# A minibinder against a thioredoxin domain from Flavobacteriia

The target is a thioredoxin domain-containing protein from Flavobacteriia, and the sequence used may be just one domain of it.

Target sequence: MKMYSLLLILMFCGMVNAQESFEENVQDVEVIEEVEINWFTDFKTAKAAAKKQSKPMLVYFTGSDWCKPCVKLKKDFFNTPQFAEASEDYIVVMLDIPYRDDIITIEQKQINKDMQKKLRVSKFPTLLALDHNGRERNRMERYSFPDPQYYWEFMDNNERLFGL

Starting binder, 69 residues: QNGEMRLYLFWVVAKKGEDALYILEFEDRVEQGDDKEMDKKAEELAKEILAKNGITGVEIVNINFPIIQ

Modelled complex:
């Protein structure tokens, strides 16, 4: 009886029954076309690239090992084909401030904390829109998961602000 | 809308010194307010929960309040 239940689950998930295989195949195609975004992880390097390319910046403050709303936002918004396409007009920067000291270097964590203070970021997640000179033009703070609608409205507003 | 009672999922992070991080997730129905009012409510509720568990002297370092209903 356990063997038949396991085989049925494997056939359903691995062999993909007609209904789940159709939905899985559609979802698998979307996952296979999963976003590949070249996130900068250092603000200074990203700002130099933004200035050189005359592109605005999206600066994402996260806590990779403690911020549940940040993890949800990454899934619901950043890890979508729609964001990958929209992000092509920006230099995108992820500034992680983990609780643990072994996820990024201690030096990079301190740099990210210093940038957090300079940009007056007190809420996580925070997504900033800066111009190519590093001046803040817009921000989105917090995430009411699981609905990223306000993040898409934020992106629409940025397109108007930057003439994209 | 301000004034409407809404069910929130509060997600609050507190720390005590450099060594202790407390992550709280709790539901409560509260009067909807602006961000300052919601921050104050979330902080009060979180500190009350921590105090009931013998934890005082914390700094609140992050607050989120998704609406559930």
């Amino acid at each position: 009886m356990k063997m038949y239940s396991l085989l049925l689950i494997l056939m359903f998930c691995g062999m993909v029954n007609a209904q789940e295989s159709f939905e899985e195949n559609v979802q698998d195609v979307e996952v296979i076309e999963e976003v590949e975004i070249n996130w900068f992880t250092d603000f200074k390097t990203a700002k130099a690239a933004a200035k050189k390319q005359s592109k605005p910046m999206l600066v994402y403050f996260t806590g990779s090992d403690w911020c549940k709303p940040c993890v949800k936002l990454k899934k619901d918004f950043f890890n979508t084909p729609q964001f990958a396409e929209a992000s092509e007009d920006y230099i995108v920067v992820m500034l992680d401030i983990p609780y643990r000291d072994d996820i990024i270097t201690i030096e990079q964590k301190q740099i990210n904390k210093d940038m957090q203070k300079k940009l007056r970021v007190s809420k996580f997640p925070t997504l900033l829109a800066l111009d190519h000179n590093g001046r803040e033009r817009n921000r989105m703070e917090r995430y009411s998961f699981p609905d990223p609608q306000y993040y898409w409205e934020f992106m629409d507003n940025n397109e108007r602000l930057f003439g994209l | 809308q301000n004034g409407e009672m809404r069910l929130y999922l509060f997600w609050v992070v507190a720390k005590k010194g450099e060594d202790a991080l407390y992550i709280l997730e709790f539901e409560d129905r509260v009067e909807q307010g602006d961000d300052k009012e919601m921050d104050k409510k979330a902080e009060e509720l979180a500190k009350e929960i921590l105090a009931k568990n013998g934890i005082t002297g914390v700094e609140i370092v992050n607050i989120n309040f998704p609406i559930i209903q």

The site is mostly loops, carrying the target's Trp66, Tyr99, Phe124 and Arg142 through Phe145, with Lys68 and Pro69 on a helix. The binder meets it with three strands and a helix. All structures and binding outcomes here are computed, and none is measured. Each variant mutates the current lead, initially the starting binder, and is compared with it.

## The surface around Arg142, Phe124 and Phe145

Asp39Trp with Asn62Trp is predicted to impair binding severely. In the lead, Asp39 on the helix forms a salt bridge with target Arg142, while Asn62 on strand 3 lies against target Trp66 and Phe124 and hydrogen-bonds to the Phe124 backbone. The tryptophans remove a charge and a compact amide, and the variant has no reliable pose.

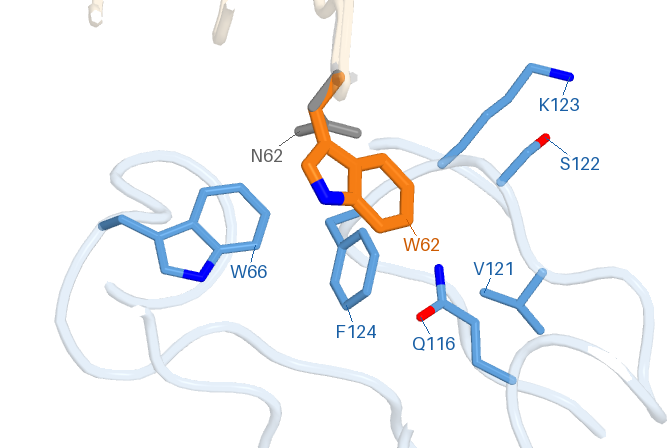
Asn62Trp overlaid on the lead's pose near target Trp66, Lys123 and Phe124, with the old side chain gray, the new one orange and target residues blue. Here and below, any dashes link polar atoms that lie close in one sampled model; a bond that most other predictions lack is treated as absent in the text.

For Leu9Tyr with Asp39Ala, predicted affinity is much lower. Leu9, on strand 1, normally rests against target Phe145. Tyrosine may be too large there and alanine cannot pair with Arg142, but without a dependable pose the two effects cannot be separated.

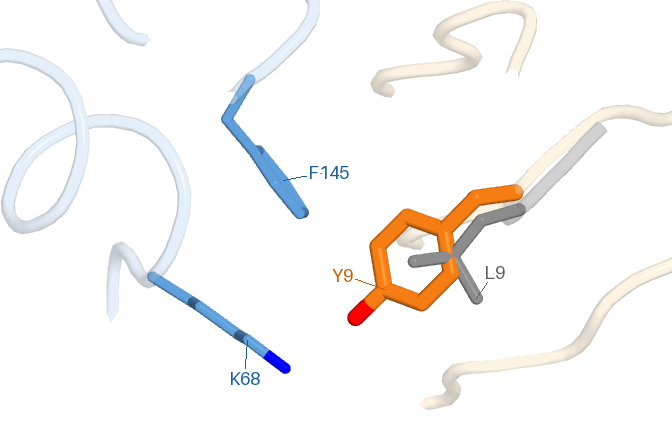
Leu9Tyr overlaid on the lead's pose beside target Lys68 and Phe145.

Asp35Pro with Asp39Glu is computed to be strongly unfavorable, and the binder's placement becomes uncertain. Both aspartates pair with target Arg142 in the lead. Glutamate keeps the charge but adds length, while proline removes a charge and may distort the helix.

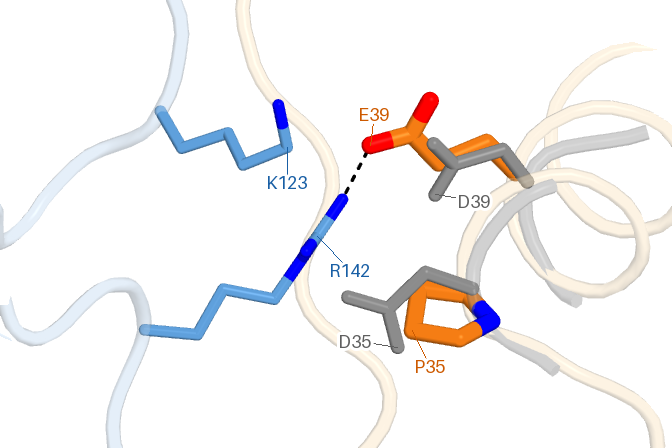
Asp35Pro and Asp39Glu with target Lys123 and Arg142.

Leu9Phe with Leu21Phe is predicted to be very damaging. These leucines meet target Phe145 from strand 1 and target Tyr99 from strand 2, respectively. Phenylalanine is also hydrophobic, so the loss of a credible pose suggests that size or shape matters at one or both positions.

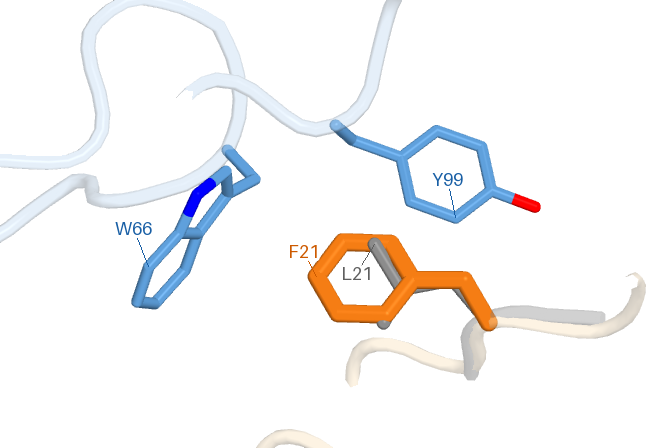
Leu21Phe overlaid on the lead's pose near target Trp66 and Tyr99.

Lys40Ala with Ile67Pro is predicted to be tolerated, leaving binding about the same. Helix position 40 has no persistent target contact with either side chain, and strand 3 position 67 only grazes target Ser144 before and after. Both appear peripheral, and the lead stays as it is.

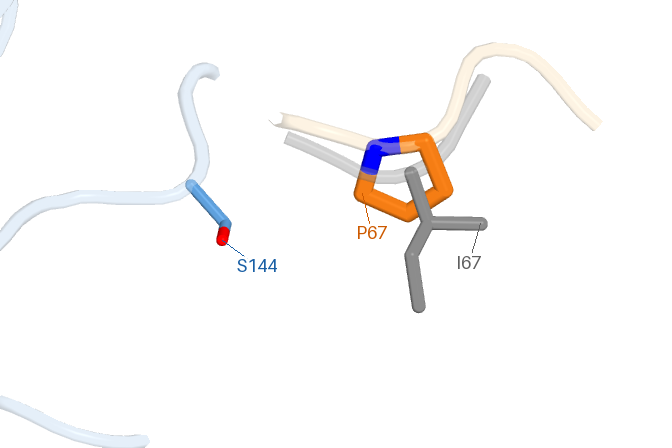
Ile67Pro beside target Ser144.

With Glu18Pro and Asp35Asn, predicted affinity falls sharply and no pose is trustworthy. Loop residue Glu18 only brushes target Tyr99 in the lead, whereas Asp35 pairs with target Arg142. Losing that charge could be responsible, as could a proline constraining the loop.

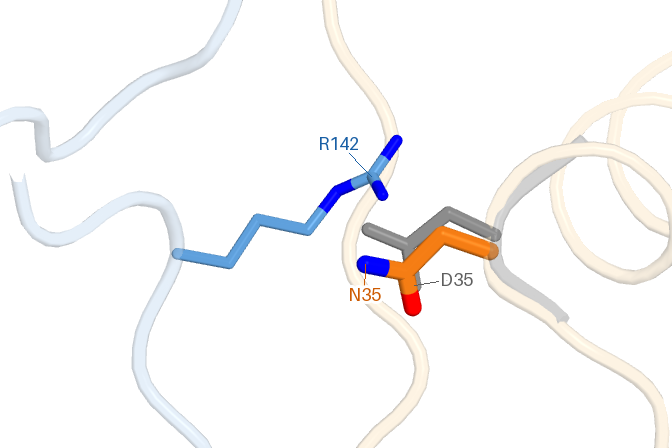
Asp35Asn overlaid on the lead's pose near target Arg142.

Asn62Val with Asn64Asp is predicted to weaken binding greatly. Both strand 3 asparagines hydrogen-bond to the target's Phe124 backbone, and Asn64 also bonds to the Tyr143 backbone and lies against Pro69 and Arg142. Neither valine nor charged aspartate offers a side-chain hydrogen-bond donor, which may explain why no convincing pose remains.

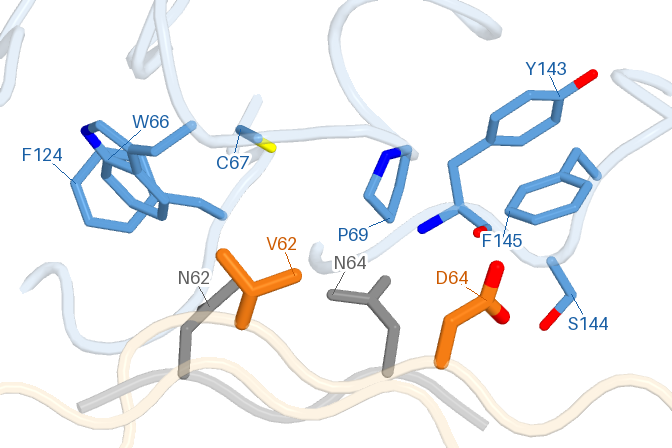
Asn62Val and Asn64Asp among target Trp66, Pro69, Phe124 and Tyr143.

## Strand 2 and its neighbors

Ala20Gly with Glu27Gln is predicted to improve binding, and this variant becomes the current lead. Both positions lie on strand 2. Ala20 just reaches target Tyr99, and Gly20 lightly touches Met11 as well. Glu27 has no lasting contact, while Gln27 skims target Met3 and Tyr4.

The pose shifts, and strand 2 now runs near the target's N-terminal segment. Glycine's flexibility or the removal of a charge might allow this, but such faint contacts do not explain the gain or assign it to either mutation.

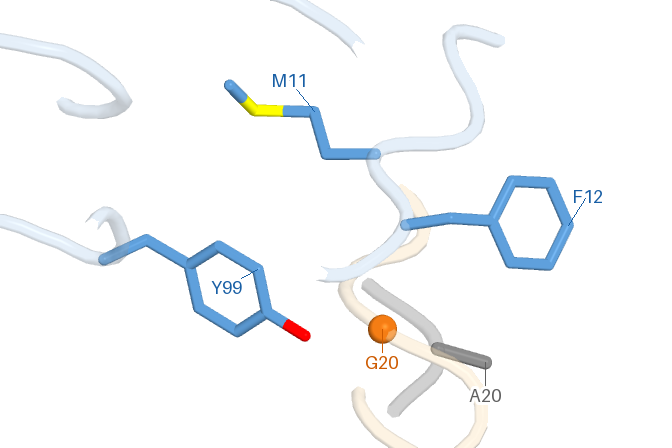
Ala20Gly, with the old binder overlaid on the new pose, near target Met11, Phe12 and Tyr99.

Phe26Tyr with Asn62Glu is computed to be highly unfavorable, with no well-defined pose. Phe26, on strand 2, has only marginal contact with target Ser5. Asn62 is the likelier sensitive position, since glutamate, like tryptophan and valine, cannot reproduce its small amide against target Trp66 and Phe124.

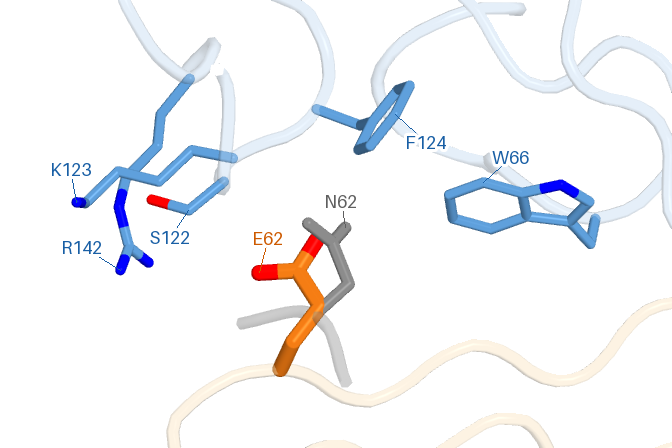
Asn62Glu with target Trp66, Lys123, Phe124 and Arg142.

Predicted affinity is lower for Leu21Ile with Glu25Asp. Ile21 still sits against target Trp66 and Tyr99, as Leu21 does in the current lead, and Asp25 keeps the strand 2 salt bridge to target Lys68. The pose moves, perhaps to accommodate the different branching or the shorter acid, but the contacts alone do not account for the decline.

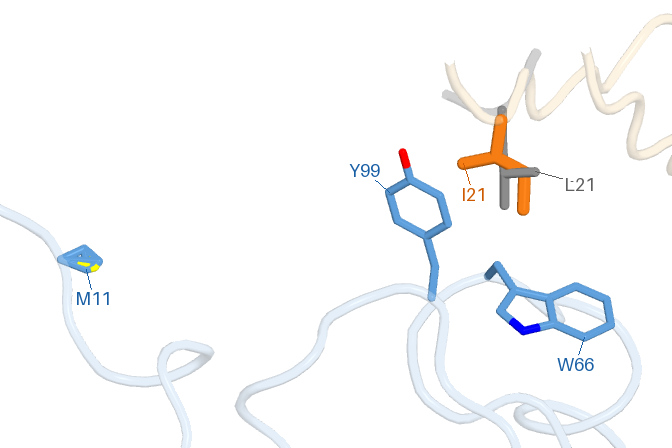
Leu21Ile near target Met11, Trp66 and Tyr99.

Asp19Asn with Asp39Leu is predicted to do serious damage to binding, leaving the pose unresolved. Asp19, on strand 2, now only grazes target Met11 and Phe12, while Asp39 still pairs with target Arg142. Leucine cannot form that salt bridge, making it the more obvious suspect.

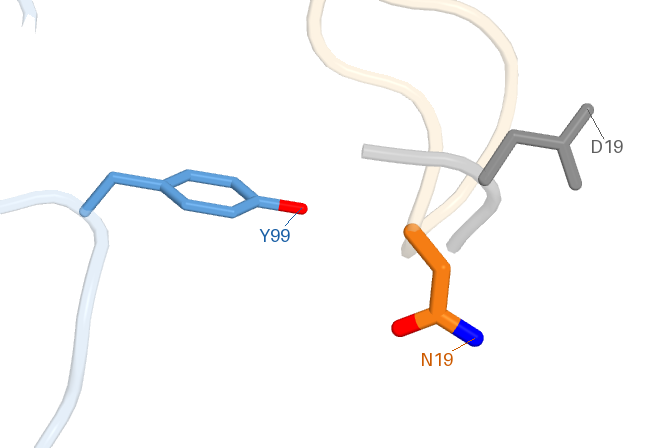
Asp19Asn beside target Tyr99.

Leu21Arg with Ile63Gln gives a far lower predicted affinity and no reliable placement. Arginine puts a long, charged side chain where leucine meets target Trp66 and Tyr99. Ile63, on strand 3, hydrogen-bonds to target Arg142 through its backbone, so any cost of glutamine may be indirect, through the strand's shape or packing.

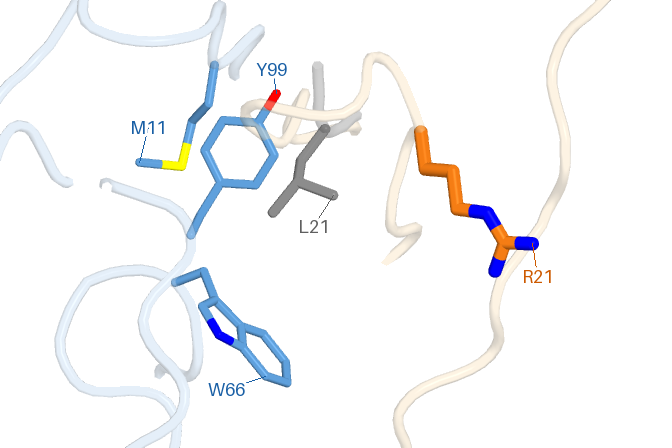
Leu21Arg overlaid on the lead's pose near target Met11, Trp66 and Tyr99.

Tyr22Phe with Phe26Asn is predicted to impair binding heavily. On strand 2, Tyr22 rests on target Leu10 and Phe26 brushes target Ser5, and neither replacement keeps a steady contact. The binder's Glu18 gains a backbone hydrogen bond to target Tyr99, which apparently does not offset the looser hold on the N-terminal segment.

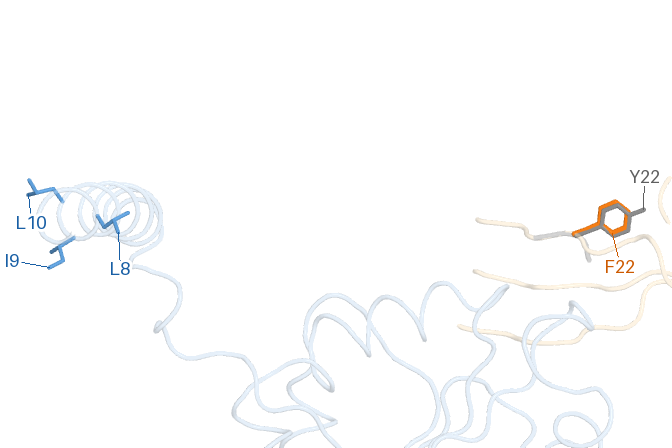
Tyr22Phe alongside target Leu8, Ile9 and Leu10.

Leu24Met with Glu25Ile is computed to be very unfavorable. Leu24 lies against target Leu6 and Leu8, and Glu25 pairs with target Lys68. In the variant the pose shifts and both strand 2 positions disengage. Isoleucine has no charge to offer the lysine, and flexible methionine may fit the leucines less well.

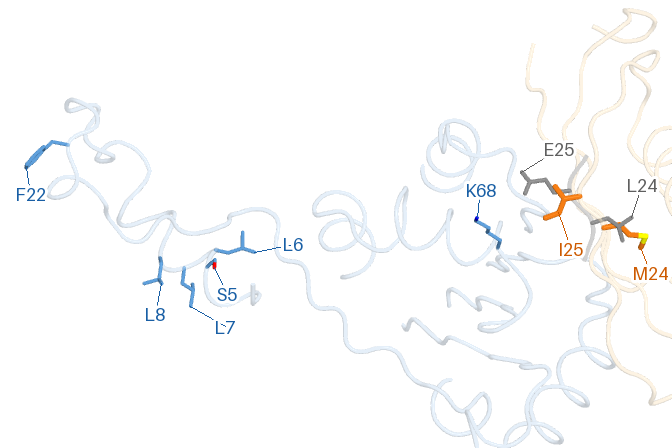
Leu24Met and Glu25Ile with target Leu6, Leu8 and Lys68.

## Strand 3 and the aromatic patches

Ile63Tyr with Pro66Leu is predicted to be severely damaging, and no dependable pose emerges. In the lead, the Ile63 backbone bonds to target Arg142, and the binder's Pro66 sits against target Ser144 and Phe145. Either larger side chain could disturb how strand 3 follows this loop.

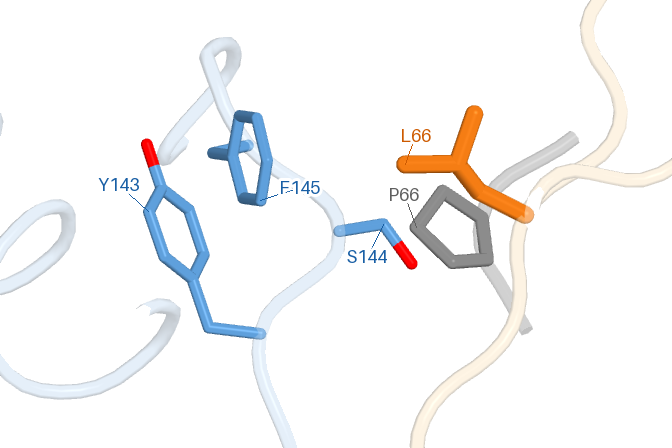
Pro66Leu near target Tyr143, Ser144 and Phe145.

For Asn53Asp with Asn64Tyr, predicted affinity drops steeply and the pose is again uncertain. Asn53, on the helix, has only a glancing contact with target Leu6. Asn64 bonds to the target backbone at Phe124 and Tyr143, and tyrosine, like aspartate earlier, is probably a poor substitute for that amide.

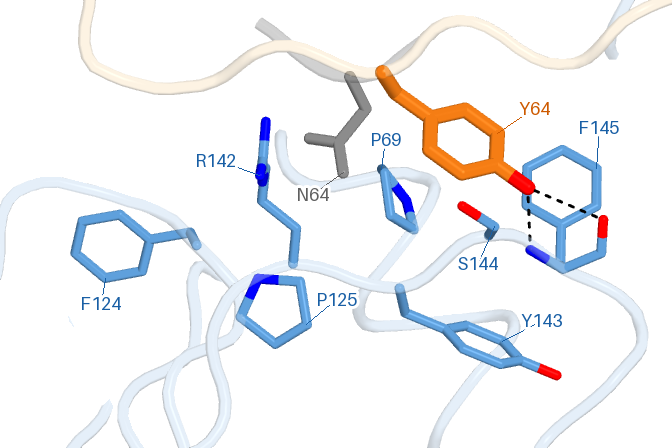
Asn64Tyr among target Pro69, Phe124, Arg142 and Tyr143.

Asp28Glu with Pro66Gln is predicted to be advantageous, and both mutations pass into the current lead. Glu28, on strand 2, keeps the aspartate's salt bridge to target Lys2. Gln66 stays against target Ser144 and trades proline's packing on Phe145 for a hydrogen bond to that residue's backbone, which neither proline nor leucine can make with its side chain.

Elsewhere, the Gly20 backbone gains a hydrogen bond to target Tyr99, and Asn64 loses its bond to target Tyr143. The new glutamine bond is a plausible contributor, though no variant isolates it.

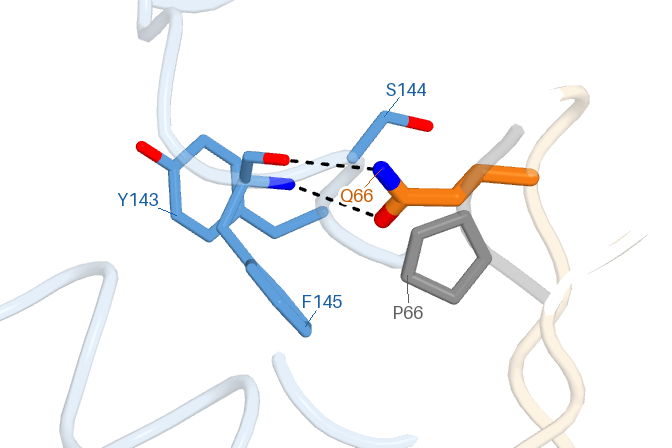
Pro66Gln beside target Tyr143, Ser144 and Phe145.

Leu21Tyr with Ile55Met is predicted to impair binding greatly. Tyr21 still contacts target Trp66 and Tyr99, and loop position 55 has no stable target contact with either residue. The pose shifts, possibly to make room for the ring, but the contacts leave the size of the loss unexplained.

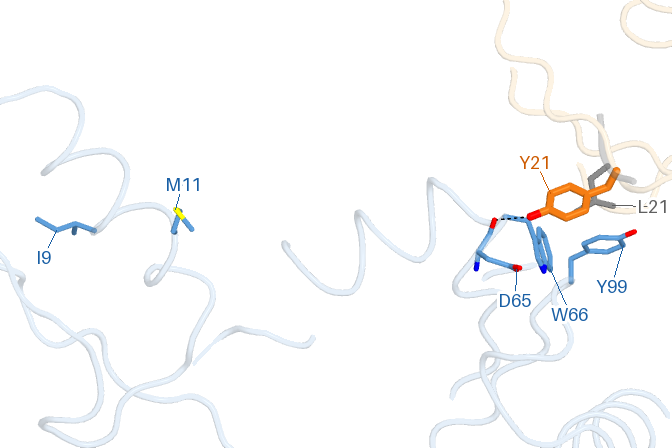
Leu21Tyr near target Met11, Trp66 and Tyr99.

## The complete interface

The best design carries Ala20Gly, Glu27Gln, Asp28Glu and Pro66Gln. Its predicted binding is far better than the starting binder's, and its interface is modelled with confidence.

Final sequence: QNGEMRLYLFWVVAKKGEDGLYILEFQERVEQGDDKEMDKKAEELAKEILAKNGITGVEIVNINFQIIQ

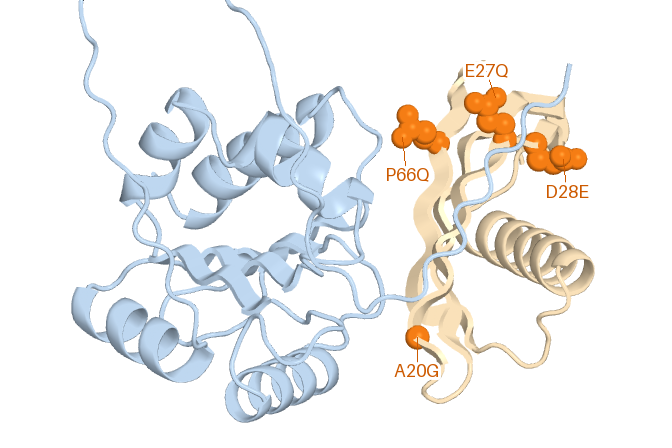
The whole final complex, with the target pale blue, the binder pale orange and side chains that differ from the start as orange spheres.

The predictions favor hydrophobic cover for the target's exposed rings. The binder's Val13, Leu21 and Ile23 meet target Trp66, with Leu21 also reaching Tyr99. Leu9 and Trp11 meet target Phe145, and Trp11 also lies against Lys68 and Pro69.

Along strand 3 they favor neutral amides that bond to the target backbone: Asn62 and Asn64 to Phe124, and Gln66 to Phe145. Target Arg142 takes a salt bridge from Asp39, a backbone hydrogen bond from Ile63 and packing from Phe65. The starting salt bridges from Asp35 and Glu25 are not among the final contacts, although variants altering either residue fare worse.

On strand 2, the Gly20 backbone bonds to target Tyr99, Gln27 pairs backbone to backbone with target Met3, and acidic Glu28 meets target Lys2. That N-terminal segment is modelled as loop and may be mobile, so its contacts deserve some caution.

The predictions argue against aromatic rings at binder positions 9 and 21, against replacing Ile63 or the asparagines at 62 and 64, and against changing Asp39, even to glutamate. Because every variant carries two mutations, these preferences are inferred from recurring patterns and from the modelled contacts.